# Redesigning a nanobody against FagA

Our target is the FagA protein from Aquabacterium.

Target sequence: MERWDFLAMRVRCALYPDDPRVIDQLFTMGGWLHDSGDACAWDVAHRTANVLMDTAEDTALPWQWRCQCLDQVARPLGVMQHIGRMSDAPPHMSSEYRRITQALVQRLSALEIHRESW

Starting nanobody, numbered sequentially like the target: EVQLVESGGGLVQPGGSLRLSCTTSTSDKNPVLFGWYRQAPGKQRELVASIEKEYNWLYADSMKGRFTISRDNARNTVFLEMNNLTTEDTAVYYCNAMTLHYHASVELYWGQGTQVTVSS

The predicted pose of the binder on its target:
Amino acid sequence: MERWDFLAMRVRCALYPDDPRVIDQLFTMGGWLHDSGDACAWDVAHRTANVLMDTAEDTALPWQWRCQCLDQVARPLGVMQHIGRMSDAPPHMSSEYRRITQALVQRLSALEIHRESW
Amino acid sequence: EVQLVESGGGLVQPGGSLRLSCTTSTSDKNPVLFGWYRQAPGKQRELVASIEKEYNWLYADSMKGRFTISRDNARNTVFLEMNNLTTEDTAVYYCNAMTLHYHASVELYWGQGTQVTVSS
């Protein structure tokens, strides 16, 4: 099991709900996976955005931790948006990247509206 | 899809003990992490203990010394042994389980909960 998976578990399960540094560690480990060639930038950003969004959407978890995760989605989502705009990939790949990115943007927007009623 | 079923809750006197069980009803997934959480009336759900596949444990500070988490991988079951219970331990206890997927990040599944009531 990879070190990124351990950090993702800690975030997703709110094992340290008062310590947002575990989210920073998740980002740092994602950067290492990319720099070492173990994962491409899209895969790292997509996996990280999903962990944060899934956690923020889970109403079983403490609302403060959900807020911390939601506040951090923009970082990996921004990377996905950037890659989706690049023209050096095959057209079907770029289209798929933009579709997945837009779905996450929609989830983020919906959750921000819900957050106002928390 | 993973379904979790908690059991072992009930009414117990202060100072008493209970053992909670949580069994996965899975067809083809092997959880990498189990956790026990509790939610008292009017409070948010809080971690009690978690256990990873490789014998890594975590306990909430308030539960240390009284509660023990364990797992039986052959039966895909996680246990929470609770000792020296007080009225402060009255809550619905939930288990969760996490699976890892190829190309996907993590998926977390929650049980329906089992009531523990500590009352004289």

All structures and binding effects we discuss are computed predictions, not measurements.

## K53D and Y102W

We begin with K53D in CDR2 and Y102W in CDR3, and predicted affinity is much lower. Neither position holds a lasting contact with FagA, before or after. We have reversed a charge and enlarged a ring, but the contacts do not explain the loss.

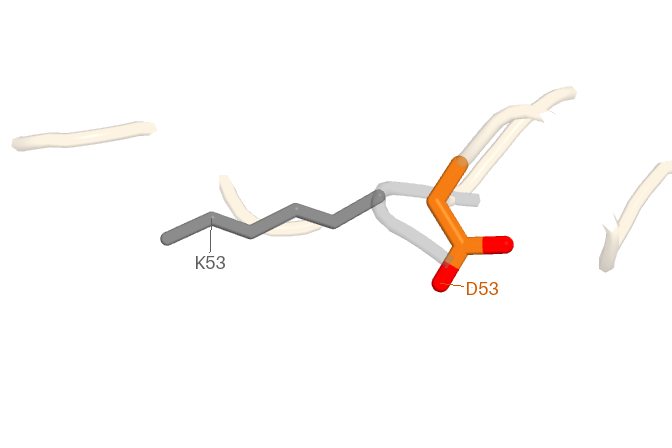
K53D, with no target residue near enough to draw; throughout the close-ups, old side chains are gray, new ones orange and target residues blue. Dashes in these pictures mark polar contacts in a single prediction; a bond that most other predictions lack is treated as absent in the text.

## V32L and N56Y

Next we pair V32L in CDR1 with N56Y in CDR2. This mutant scores far below the incumbent, still our starting design. V32 rests against FagA's M1 and M9, whereas leucine keeps only M9. The new tyrosine merely grazes the target's R10, and the binder's L33 loses C13. Either change could be responsible.

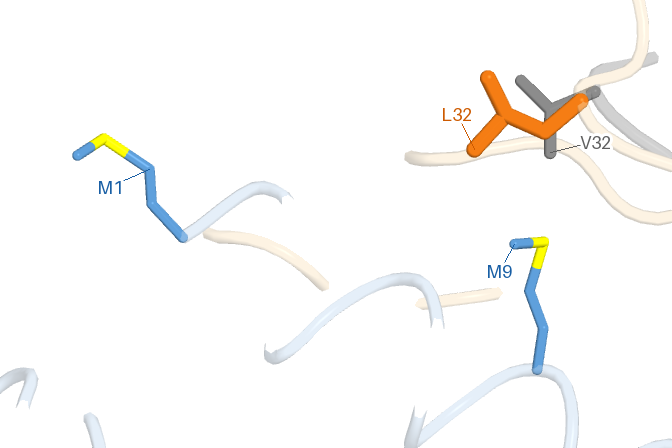
V32L beside target residues M1 and M9.

## S50E and L100N

With S50E in CDR2 and L100N in CDR3, the modelled interaction gets much weaker. S50 sits at the edge of FagA's L15, and L100 lies against M1 and D5. The mutant cannot be placed reliably, so we have no new contacts to read. Putting a charge beside a leucine and making a greasy contact polar could both be costly.

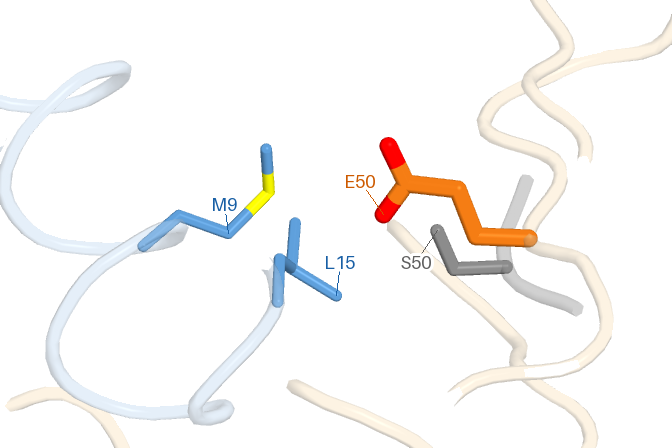
S50E with target residues M9 and L15.

## S105Y and L108I

Now take two CDR3 changes, S105Y and L108I. Predicted affinity decreases sharply. S105 has no regular partner, but L108 nestles against FagA's R12 and C13, and the mutant's pose is uncertain. Isoleucine branches closer to the backbone and may fit that surface poorly, although the bulky tyrosine is also a suspect.

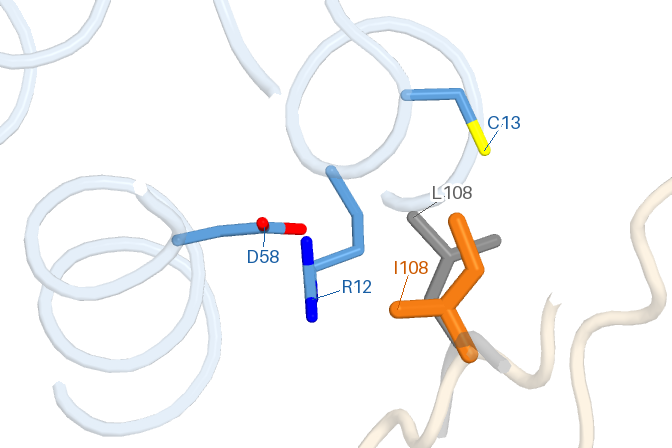
L108I with target residues R12, C13 and D58.

## S50L and N96Y

Combining S50L with N96Y, at the base of CDR3, gives a mutant that scores far below the incumbent. The original residues only brush the target, S50 at L15 and N96 at C13. Both replacements are larger, and no dependable pose emerges. Perhaps there is little room here: a light contact need not mean an empty pocket.

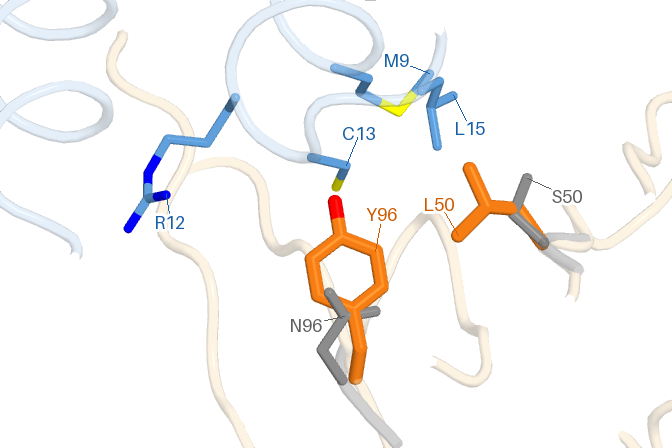
S50L and N96Y laid onto the earlier design's pose, with target residues M9, R12, C13 and L15.

## H103V and A104R

We turn to H103V and A104R in CDR3, and predicted affinity increases. Neither original residue engages FagA consistently. Valine now grazes the target's R47, while arginine has no settled partner. Elsewhere, the binder's L33 loses C13 and its E52 leaves F6. These contacts hardly explain the gain, and we cannot divide the credit. We carry both changes into the new incumbent.

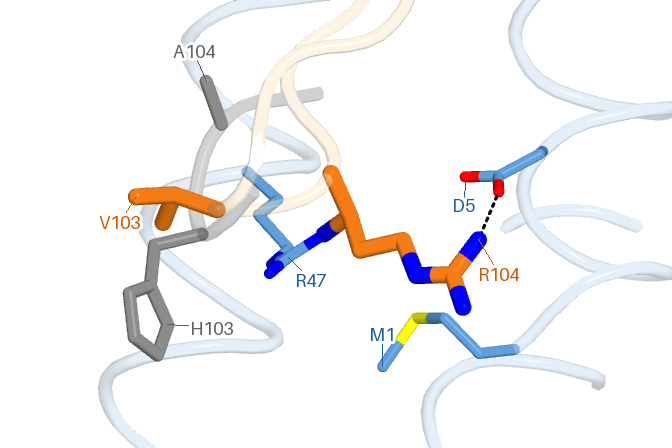
H103V and A104R, with the old binder laid onto the new pose, near target residues M1, D5 and R47.

## E52I

What about E52I alone, in CDR2? The modelled interaction gets much weaker. In the incumbent, E52 forms a salt bridge with FagA's R10; with isoleucine, the complex has no trustworthy arrangement. A branched hydrocarbon offers an arginine neither charge nor hydrogen bonds, so I infer that this site prefers a polar side chain.

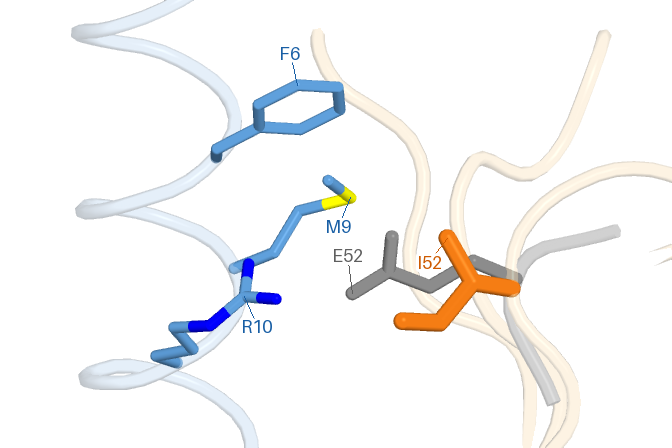
E52I laid onto the earlier design's pose, with target residues F6, M9 and R10.

## E52I and V103T

Here E52I comes together with V103T, and predicted affinity is far lower than the incumbent's. We give up the bridge to FagA's R10 and add a hydroxyl where valine skims R47. The pose is again unresolved. Since E52I is damaging alone, we learn little about threonine, except that it provides no rescue.

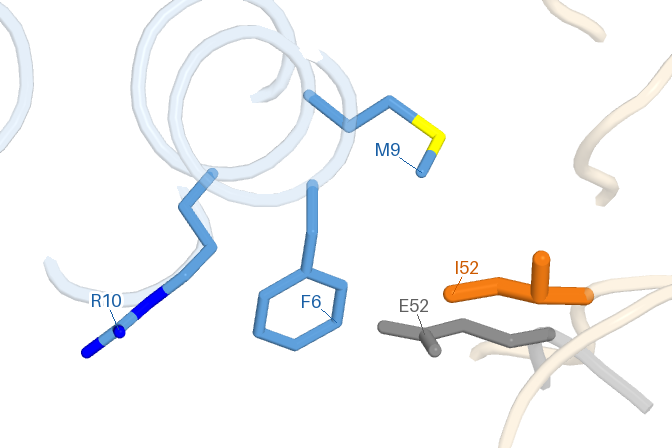
E52I with target residues F6, M9 and R10.

## L108F

The single change L108F scores far below the incumbent. Leucine fits against FagA's R12 and C13, while the phenylalanine mutant finds no convincing placement. Both side chains are hydrophobic, so the likely issue is shape. A rigid ring may not settle where leucine does.

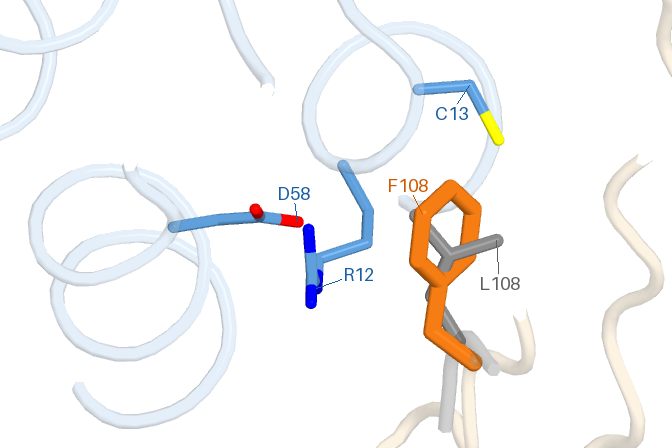
L108F with target residues R12, C13 and D58.

## S50D and L58S

Back in CDR2, we make S50D and L58S, and predicted affinity decreases steeply. L58 covers FagA's L15 and Y16, with S50 at the margin of L15. We cannot trust the mutant's pose. Plausibly, this hydrophobic patch suffers from losing a leucine, gaining a charged neighbor, or both.

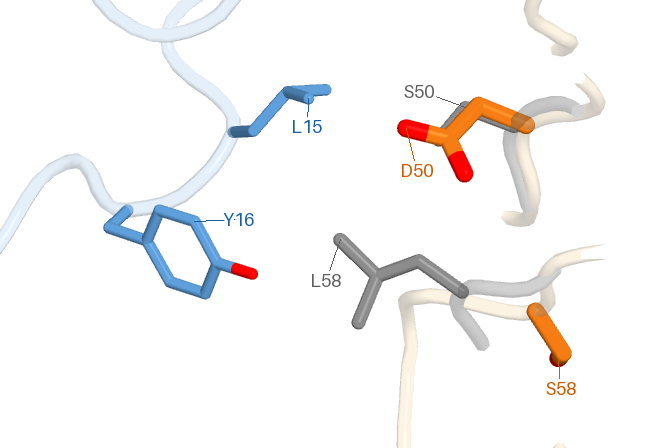
S50D and L58S laid onto the earlier design's pose, with target residues L15 and Y16.

## K53D and S105G

Now K53D is paired with S105G, and the modelled interaction gets stronger. Position 53 still stays clear of FagA. S105 lightly touches the target's R47; glycine brushes both W4 and R47, and the binder's L33 regains C13. Glycine may let the loop settle more comfortably, but neither change is tested alone. Both join the incumbent.

Remember that K53D also appears in our first mutant. That shifts suspicion there toward Y102W, although the backgrounds differ.

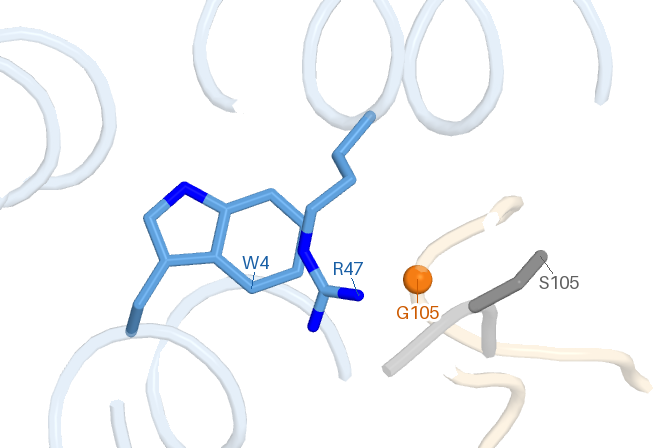
S105G beside target residues W4 and R47.

## G105L and L108F

With G105L and L108F, predicted affinity is much lower. We replace the glycine near FagA's W4 and R47 and the leucine against R12 and C13, and the binding geometry becomes uncertain. L108F alone may account for this, so we cannot conclude that position 105 requires glycine.

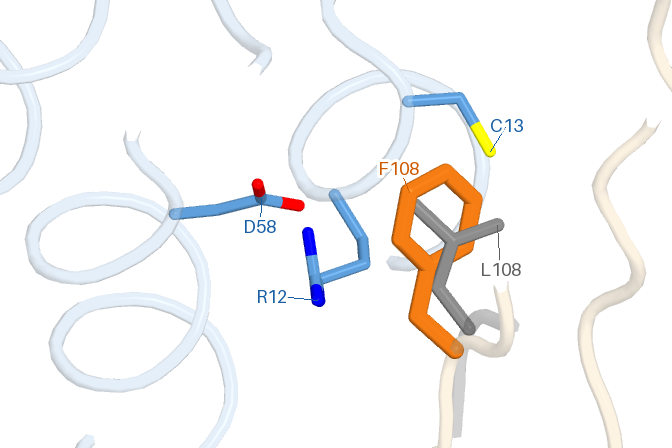
L108F with target residues R12, C13 and D58.

## M98A

Our next change is M98A in CDR3, and it scores above the incumbent. Methionine presses against FagA's M9 and R12, whereas alanine only skims M9 and C13. But look at the neighbors. The binder's L100 and V106 now both reach M9, and the backbone of V103 hydrogen-bonds to the target's N50.

The binder's Y102 gives up a backbone hydrogen bond to R47, while its R104 escapes a like-charge encounter with FagA's R107. My reading is that removing bulk lets the whole loop seat better. We keep M98A.

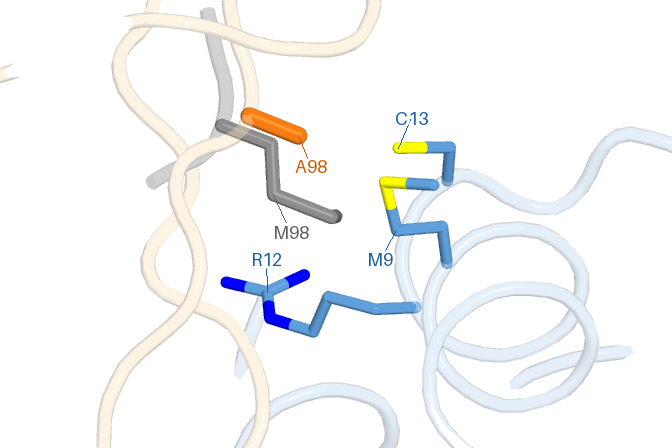
M98A with target residues M9, R12 and C13.

## E52Q and V103S

Making E52Q and V103S leaves predicted affinity about the same. Glutamine trades the salt bridge with FagA's R10 for glancing contacts with M1 and F6. Serine preserves the bond to N50, as we might expect for a backbone interaction, while the binder's L100 loses M9. So the bridge appears dispensable here, with a polar residue still at 52. The incumbent stays.

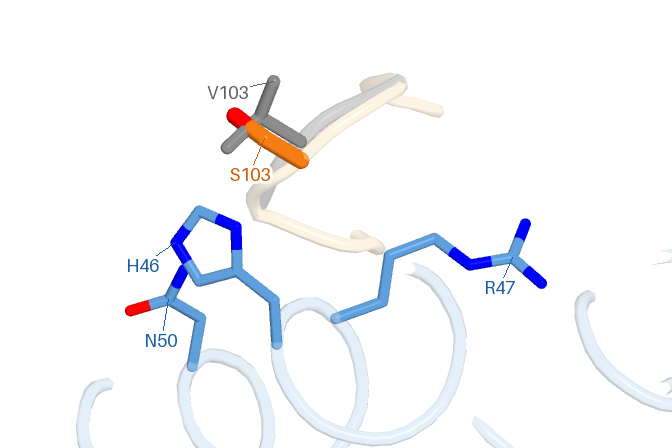
V103S with target residues H46, R47 and N50.

## V32Y

In CDR1, V32Y scores about level with the incumbent. Tyrosine leans on FagA's M9 just as valine does, and the binder's L108 loses C13. There seems to be room for a ring, so size alone is a poor explanation for the earlier V32L and N56Y result. We retain valine.

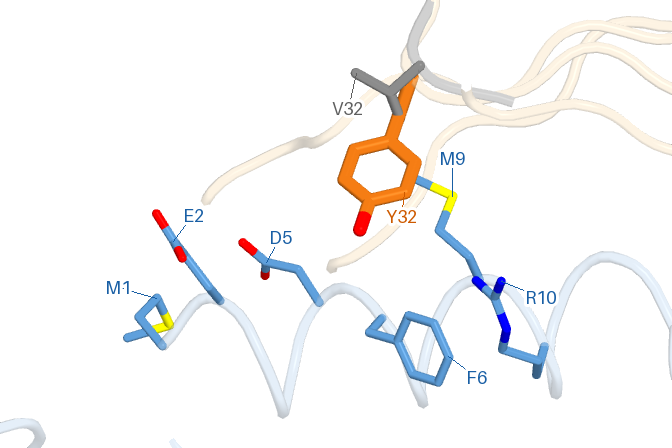
V32Y among target residues M1, E2, D5, F6, M9 and R10.

## Y102H

With Y102H, the modelled interaction is essentially unchanged. Tyrosine makes only faint contact with FagA's D43 and R47, and histidine keeps the touch on R47. This side chain appears to contribute little, and the change is not carried forward.

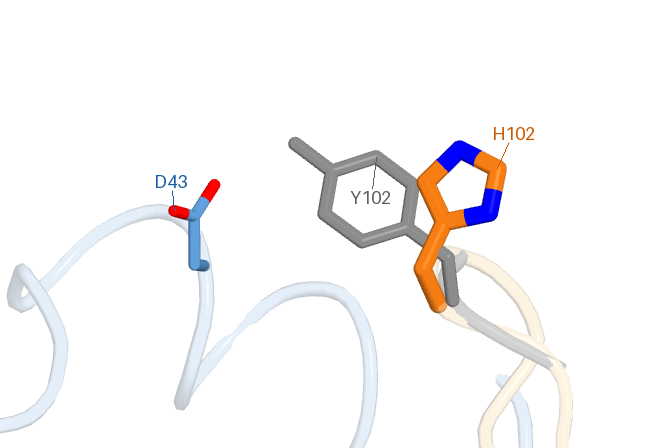
Y102H near target residue D43.

## S50G and Y102S

We shrink two side chains with S50G and Y102S, and predicted affinity holds roughly steady. Glycine gives up the slight contact with FagA's L15. Serine at 102 still grazes R47 but leaves D43. Both positions apparently tolerate smaller residues, and we stay with the incumbent.

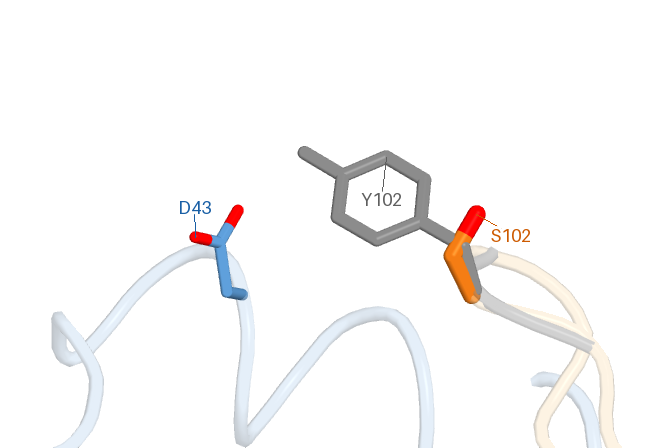
Y102S near target residue D43.

## What FagA wants from a binder

The best design overall carries K53D, M98A, H103V, A104R and S105G. It scores far above the start, and its interface is predicted with confidence.

Final sequence: EVQLVESGGGLVQPGGSLRLSCTTSTSDKNPVLFGWYRQAPGKQRELVASIEDEYNWLYADSMKGRFTISRDNARNTVFLEMNNLTTEDTAVYYCNAATLHYVRGVELYWGQGTQVTVSS

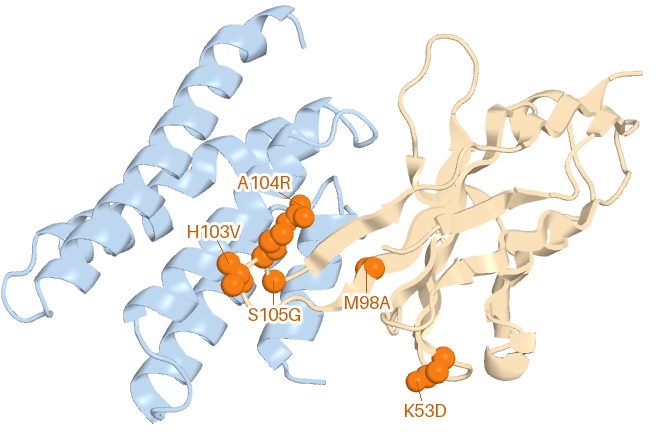
The final complex, with FagA pale blue, the nanobody pale orange and side chains that differ from the start as orange spheres.

The predictions favor hydrophobic side chains along FagA's helix from D5 to C13. The binder's V32, L33, L100 and V106 gather around M9, with L108 against R12 and C13. Next door, its L47 and L58 cover the target's L15, and L58 also meets Y16.

The framework supplies another part of the interface, although no mutant tests it. Y37 hydrogen-bonds to the backbone of FagA's C13, Q44 to the W63 backbone and Q64, and W110 to D58. R45 and W110 also lie against A60.

Among polar contacts, the predictions favor glutamate or glutamine at 52, near FagA's R10. In the final model, the binder's R104 forms a salt bridge with D54, and the backbone at 103 bonds to N50, a bond that serine also supports.

Finally, the predictions favor alanine over methionine at 98, leucine at 108 and a small residue at 50. They argue against isoleucine at 52 and phenylalanine at 108. More tentatively, because the evidence comes from paired changes, avoid polar replacements at 58 and 100, and added bulk at 50, 96 and 102.